Q: The target is a DUF1799 domain-containing protein from Rhodobacterales: MALEEADRSFGLWAENLPALEAFFAVSNQWRVSPVFGGPPLWLGLDYAACRAAWDSAGIVITPELWAGFQTVEAAAKDALNSR

The starting binder is a nanobody, numbered sequentially along its chain: QVQLVETGGGLVQPGGSLRLSCTASGFYFIPPYMRWVRQAPGKGLEWLSGIEVLQDSTTYADSVKGRFTISRDNAKNTLYLQMNSLQPDDTAVYFCAAEVLEFDFGSLSPSVRDYWGQGTQVTVSS

Folding the sequences together gives this model.
Amino acid sequence: MALEEADRSFGLWAENLPALEAFFAVSNQWRVSPVFGGPPLWLGLDYAACRAAWDSAGIVITPELWAGFQTVEAAAKDALNSR
Amino acid sequence: QVQLVETGGGLVQPGGSLRLSCTASGFYFIPPYMRWVRQAPGKGLEWLSGIEVLQDSTTYADSVKGRFTISRDNAKNTLYLQMNSLQPDDTAVYFCAAEVLEFDFGSLSPSVRDYWGQGTQVTVSS
């Protein structure tokens, strides 16, 4: 856990932690498409598979958590496609 | 902290076989890409084989195609390199490497970082 308490960084981190945990629970459910001569294109998480994984793990996805999860997913997709 | 640990190196006679293992730990997200690279004495790094983990898509350098096989056991987070028909020119330190998605705590600014093991020595000699 980061110990920086000088500004809103801790509040932003705490606010985002549930979304990160939901994301980590489904981290192997990516849809990918092959690209000739390079790394694959990462298309996004398979939401039906994510729902099944969350249900099995007892993780309840509220509308707020869903929005946070999609923010994390978009950032991760951009990083993966910037390889 | 992400760690990659290679095992399975050793001394083998020409024409022999070895199986290298690379056990990966300390990541929250399955690595998108893992590979084997070697460094012969006095030479640069040579990429041998890689796997795009989620597609289970493998590629090989021409120098090892047909003799080496990369594979992964997802349950054990372990990458393998089966090396057959080994020759003295295959003598090298063999490294496992992985691209890993990491998040910066405090900013949610993820990036893909590259991690390497310390390597395992393979010596092919009669």

A: All structures and effects on binding described here are computed predictions, not laboratory measurements.

Q: The binder's Phe103 rests against the target's Leu20, Phe23, Phe24 and Val72. Does phenylalanine 103 to lysine make binding less effective?

A: Yes, far less effective in the prediction. The mutant cannot be placed reliably on the target, probably because a charged side chain suits this hydrophobic patch poorly.

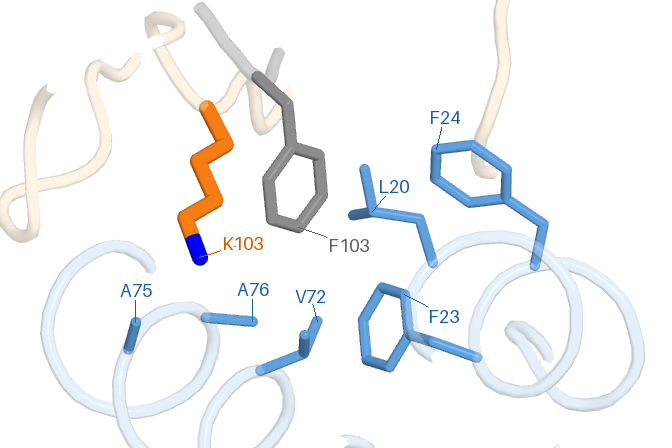
Phenylalanine 103 to lysine, overlaid on the earlier pose by the target's Leu20, Phe23, Phe24 and Val72, with the old side chain gray, the new orange and target residues blue. Throughout, dashed lines are the polar contacts of just the one model drawn; the text goes by what most predictions agree on, which may be fewer bonds.

Q: The binder's Val112 touches the target's Ala79, Leu80 and Arg83. In your opinion, does valine 112 to leucine push affinity up or down?

A: Up, by prediction, so this mutant becomes the incumbent, the design that further mutations build on. Leucine keeps the same partners, and the binder's Tyr33 now reaches Arg83. The larger side chain may fill the site better.

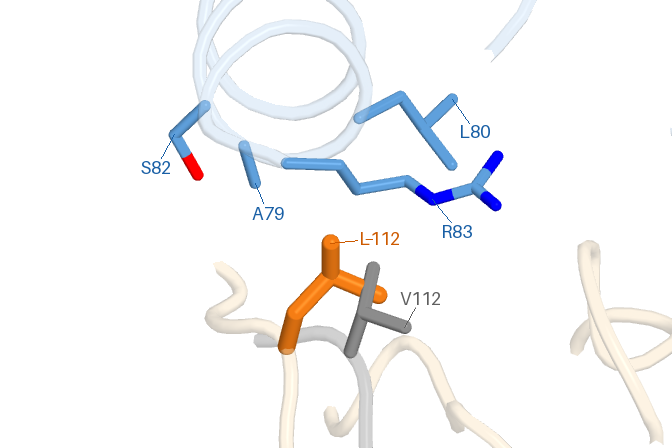
Valine 112 to leucine, beside the target's Ala79, Leu80 and Arg83.

Q: The binder's Ser107 only grazes the target's Asn16. Predict the effect of serine 107 to histidine on complex formation.

A: It is predicted to be about unaffected, so serine stays. Histidine merely brushes the target's Ser9, Leu12 and Asn16, which suggests a peripheral position.

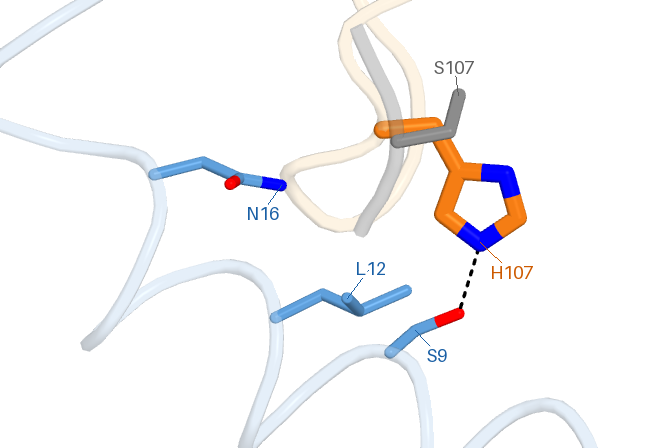
Serine 107 to histidine, near the target's Ser9, Leu12 and Asn16.

Q: The binder's Leu108 nestles among the target's Asn16, Leu20, Gly68, Thr71 and Val72. Should leucine 108 to tyrosine be considered a gain-of-binding mutation?

A: No, predicted binding falls sharply, and no dependable pose emerges. The ring is probably too bulky for this pocket between helices.

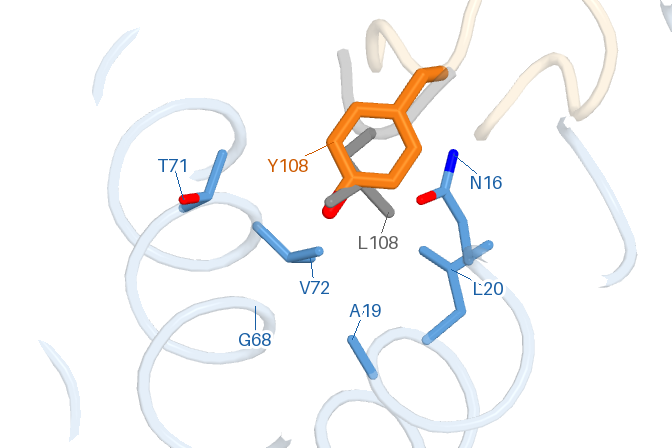
Leucine 108 to tyrosine, among the target's Asn16, Leu20, Gly68, Thr71 and Val72.

Q: In the binder's CDR2, Gln55 lies on the target's Val32 and Pro40. Does glutamine 55 to isoleucine leave binding unchanged?

A: No, modelled binding goes up, and this is the new incumbent. Isoleucine retains those contacts and adds the target's Trp42. A hydrocarbon side chain plausibly matches this nonpolar surface better than an amide.

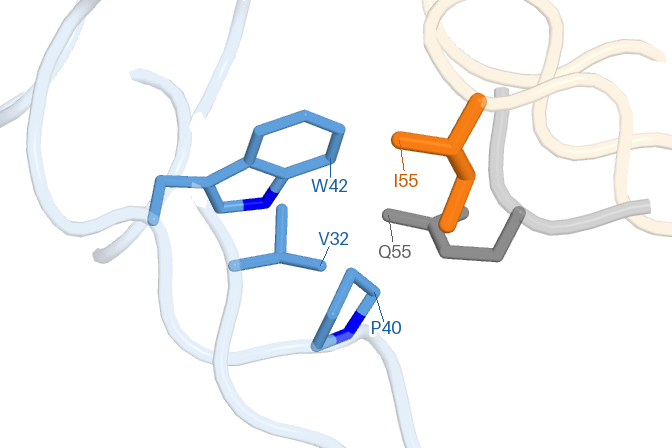
Glutamine 55 to isoleucine, with the target's Val32, Pro40 and Trp42.

Q: The binder's Pro32 touches the target's Leu80, while its Glu52 touches the target's Pro40 and forms a salt bridge with Arg83. Do proline 32 to leucine and glutamate 52 to alanine together make the binder less effective?

A: Yes, it is expected to bind far less well. Leu32 reaches the target's Leu80 and Arg83, but Ala52 has no stable partner. Losing the salt bridge or proline's rigidity in CDR1 could be responsible; neither mutation is tested alone.

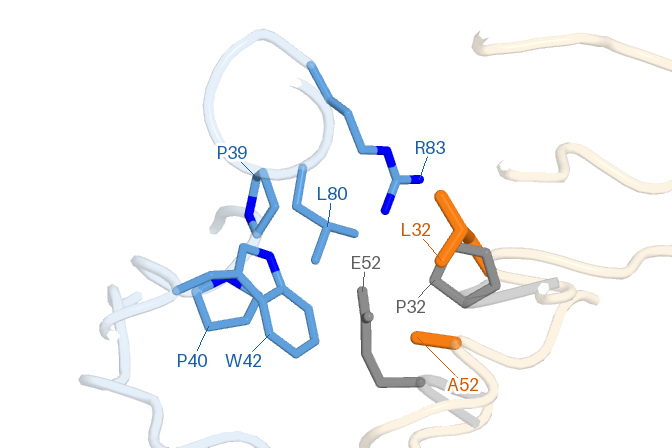
Proline 32 to leucine and glutamate 52 to alanine, with the target's Pro40, Leu80 and Arg83.

Q: The incumbent's Leu112 leans on the target's Arg83. Would you say leucine 112 to glycine moves affinity up or down?

A: Steeply down, in the prediction, with no convincing placement on the target. Glycine removes the side chain, which likely costs packing and loosens CDR3.

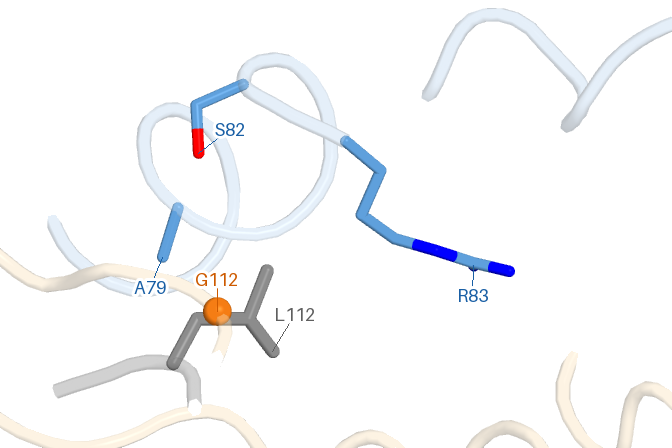
Leucine 112 to glycine, overlaid on the earlier pose by the target's Ala79, Ser82 and Arg83.

Q: The binder's Leu108 sits against the target's Asn16, Leu20, Thr71 and Val72. What do you predict for complex formation with leucine 108 to glutamine?

A: It is predicted to be strongly disfavoured. Glutamine makes no lasting contact with the target. Although it is close to leucine in size, its polar amide is probably costly to bury here.

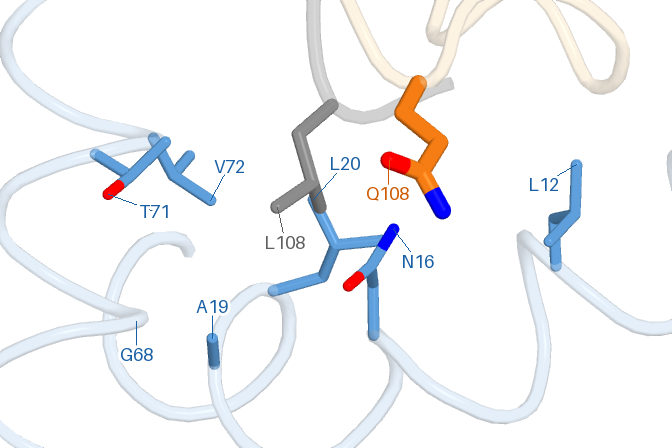
Leucine 108 to glutamine, near the target's Asn16, Leu20, Thr71 and Val72.

Q: The binder's Leu101 contacts the target's Leu80. Does leucine 101 to isoleucine count as a gain of binding?

A: No, the computed result is a large loss. Isoleucine still touches Leu80, so the contacts do not explain it. Branching next to the backbone may disturb the loop.

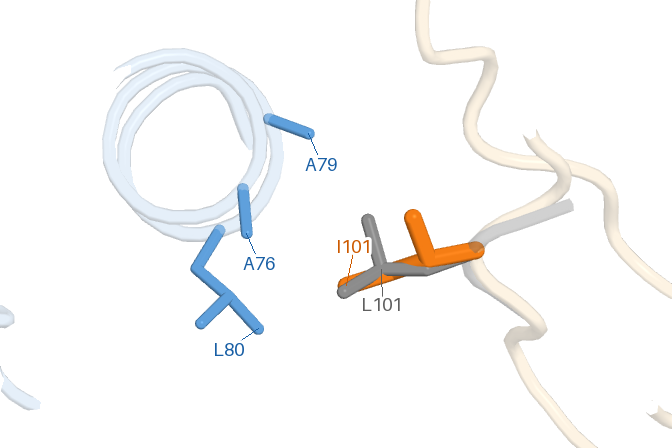
Leucine 101 to isoleucine, near the target's Ala76, Ala79 and Leu80.

Q: Back at the binder's Leu112, against the target's Arg83, does leucine 112 to valine leave binding unchanged?

A: Yes, it is modelled as roughly neutral, and leucine stays. Valine only skims the target's Ala79, while the binder's Pro32 and Leu101 gain contacts that may compensate. Leucine's earlier advantage seems to depend on context.

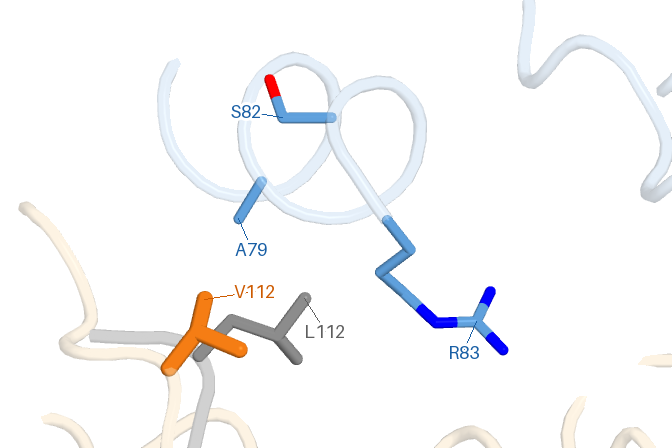
Leucine 112 to valine, beside the target's Ala79, Ser82 and Arg83.

Q: The binder's Pro110 covers the target's Ala75 and Ala76, and its Leu112 meets the target's Arg83. Do proline 110 to valine and leucine 112 to isoleucine together render it less effective?

A: No, it is predicted to be more effective, and the double mutant becomes the incumbent. Val110 keeps both alanines, Ile112 touches the target's Ala79 as well as Arg83, and the binder's Tyr33 and Glu99 settle against that arginine. The pair may fit this helix more closely.

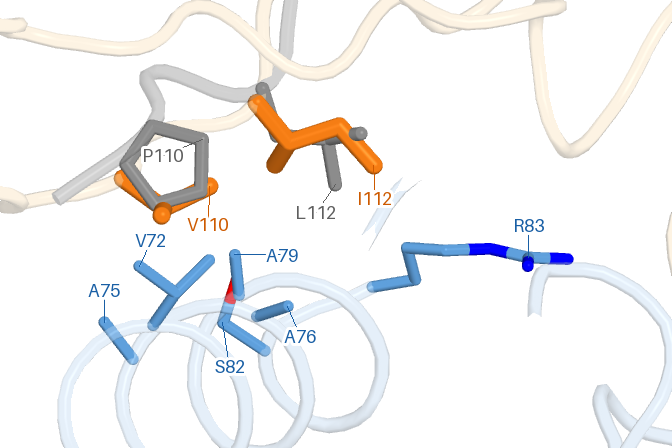
Proline 110 to valine and leucine 112 to isoleucine, along the target's Ala75, Ala76, Ala79 and Arg83.

Q: With the binder's Ile112 on the target's Ala79 and Arg83, do you think isoleucine 112 to leucine raises or lowers affinity?

A: Neither, the prediction suggests, so isoleucine stays. Leucine retains only Arg83. Since this reversal matters so little, Val110 probably accounts for most of the preceding gain.

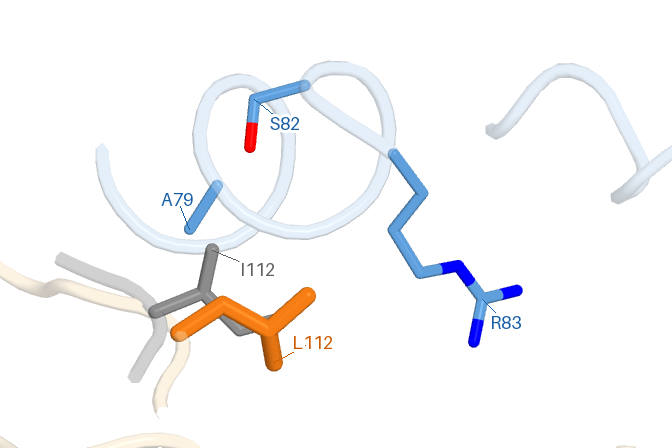
Isoleucine 112 to leucine, beside the target's Ala79, Ser82 and Arg83.

Q: The binder's Val110 lies over the target's Ala75 and Ala76. Predict how valine 110 to threonine affects complex formation.

A: It is expected to be heavily disfavoured. Threonine touches the target's Ala75 and Ala79, while the binder's Phe105 loses a backbone hydrogen bond to the target's Asn16, and the added packing around Arg83 disappears. Threonine is shaped like valine, so its hydroxyl is the likely problem on this nonpolar face.

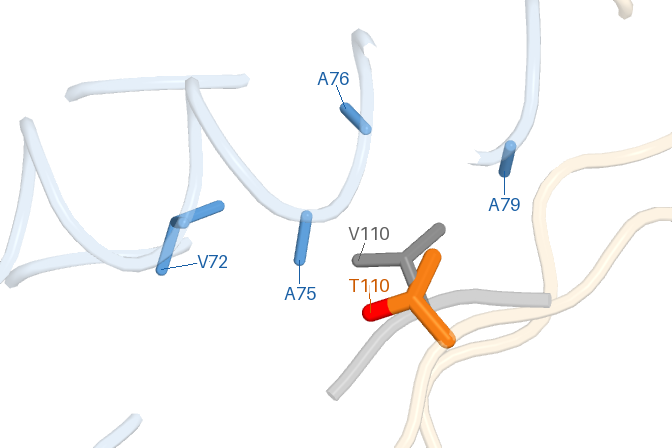
Valine 110 to threonine, with the target's Val72, Ala75, Ala76 and Ala79.

Q: The binder's Ser109 just reaches the target's Ala75, and its Ile112 contacts the target's Ala79 and Arg83. Is serine 109 to threonine with isoleucine 112 to valine a gain-of-binding mutant?

A: No, it loses predicted binding. Both positions keep their partners, so the contacts offer no explanation, and neither mutation can be singled out.

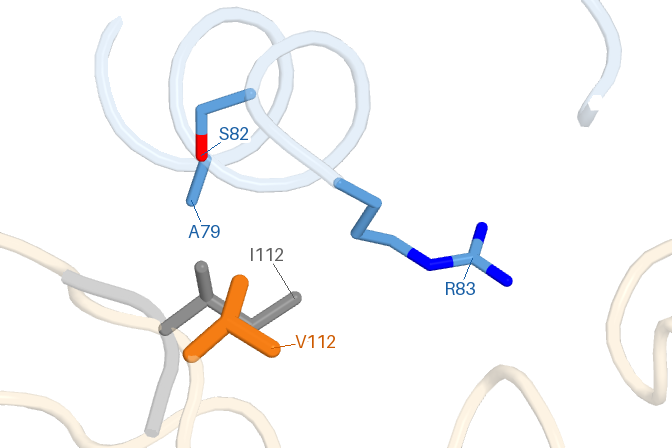
Isoleucine 112 to valine, beside the target's Ala79, Ser82 and Arg83.

Q: The binder's Leu54 presses on the target's Ser27, Trp30 and Trp42. Is binding unchanged by leucine 54 to alanine?

A: No, computed binding rises, making this the incumbent. Alanine touches the target's Val32 and Trp42, and the binder's Phe29 trades the target's Phe24 for Trp30 and Leu80. The smaller side chain may leave room for CDR1 to settle differently.

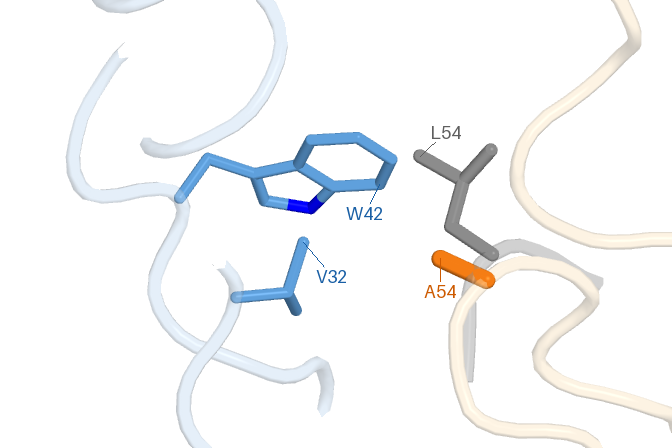
Leucine 54 to alanine, with the old binder overlaid on the new pose by the target's Val32 and Trp42.

Q: The binder's Phe105 contacts the target's Trp13, Leu17 and Leu20, with a backbone hydrogen bond to Asn16. The binder's Leu108 occupies the pocket of the target's Asn16, Leu20, Gly68, Thr71 and Val72. Do phenylalanine 105 to proline and leucine 108 to isoleucine make binding less effective?

A: Yes, much less effective, as modelled. Pro105 loses Leu17, Ile108 loses Leu20 and Gly68, and the binder's Gly106 gives up its backbone hydrogen bond to Asn16. Poorer packing at either position could contribute.

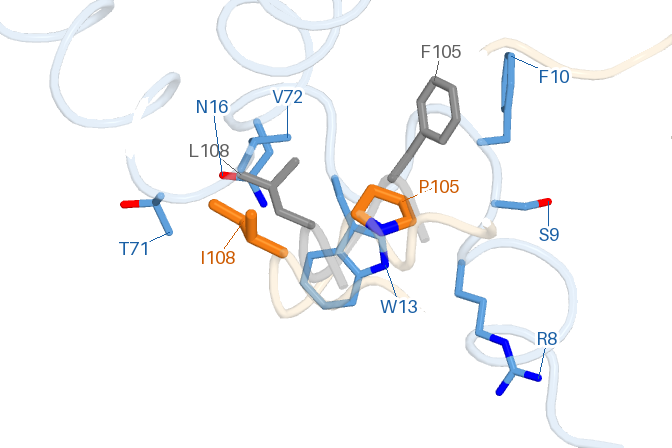
Phenylalanine 105 to proline and leucine 108 to isoleucine, near the target's Trp13, Asn16, Thr71 and Val72.

Q: The binder's Glu99 forms a salt bridge with the target's Arg83, and its Leu108 fills that same pocket. Which way do glutamate 99 to aspartate and leucine 108 to isoleucine push affinity?

A: Down, by prediction. Aspartate preserves the salt bridge, but isoleucine again misses the target's Leu20 and Gly68, which may explain the decline.

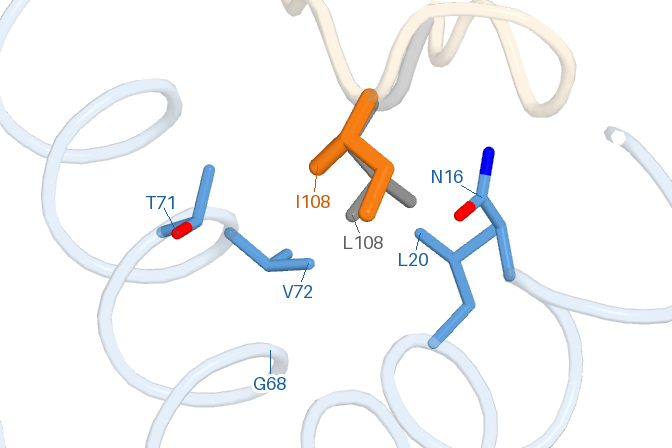
Leucine 108 to isoleucine in the double mutant, among the target's Asn16, Leu20, Gly68, Thr71 and Val72.

Q: What does leucine 108 to isoleucine alone, in that pocket, do to complex formation?

A: Formation is predicted to be strongly disfavoured. Isoleucine keeps only the target's Asn16, Thr71 and Val72, and the binder's Phe29 loses several contacts. The pocket seems to need leucine's shape, and this mutation could suffice to explain the losses in both double mutants containing it.

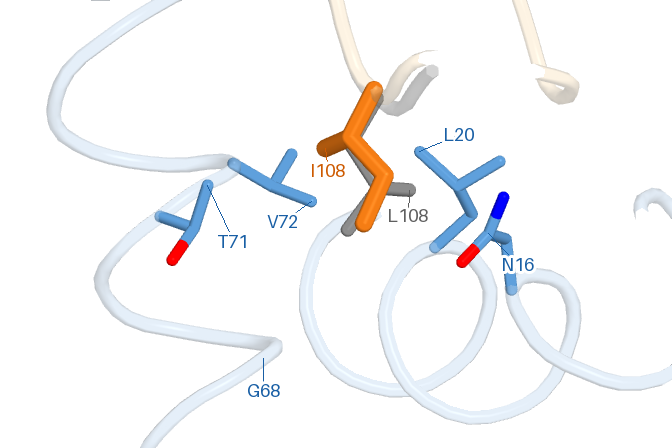
Leucine 108 to isoleucine alone, among the target's Asn16, Leu20, Gly68, Thr71 and Val72.

Q: Which design ranks highest overall?

A: The incumbent with Ala54, Ile55, Val110 and Ile112, predicted to bind far better than the start, through a confidently modelled interface: QVQLVETGGGLVQPGGSLRLSCTASGFYFIPPYMRWVRQAPGKGLEWLSGIEVAIDSTTYADSVKGRFTISRDNAKNTLYLQMNSLQPDDTAVYFCAAEVLEFDFGSLSVSIRDYWGQGTQVTVSS

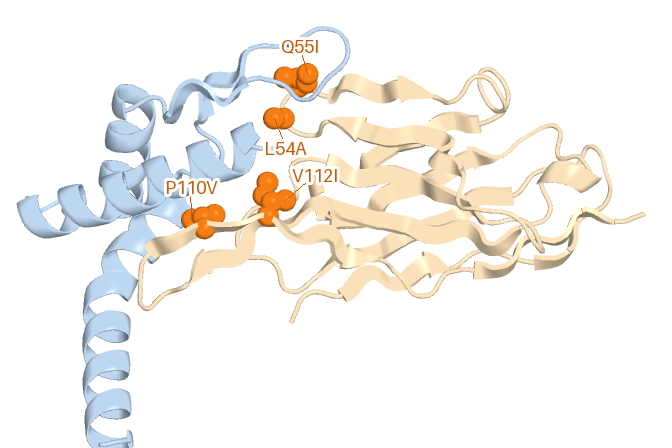
The whole final complex, target pale blue and binder pale orange, with side chains that differ from the start as orange spheres.

Q: What does this target want from a binder?

A: The predictions favour a hydrophobic CDR3 laid against the target's helices: Leu101, Phe103, Phe105 and especially Leu108, where tyrosine, glutamine and isoleucine all fare badly. They prefer valine at 110 over the target's alanines, and isoleucine or leucine at 112, with valine sometimes tolerated. In CDR2 they favour a small residue at 54 and a nonpolar one at 55.

The best model also has the binder's Phe29 making broad contact and its Glu52 and Glu99 pairing with the target's Arg83, though no mutant isolates these. The predictions argue against charged or polar side chains at binder positions 103, 108 and 110, glycine at 112, and treating isoleucine as equivalent to leucine at 101 or 108.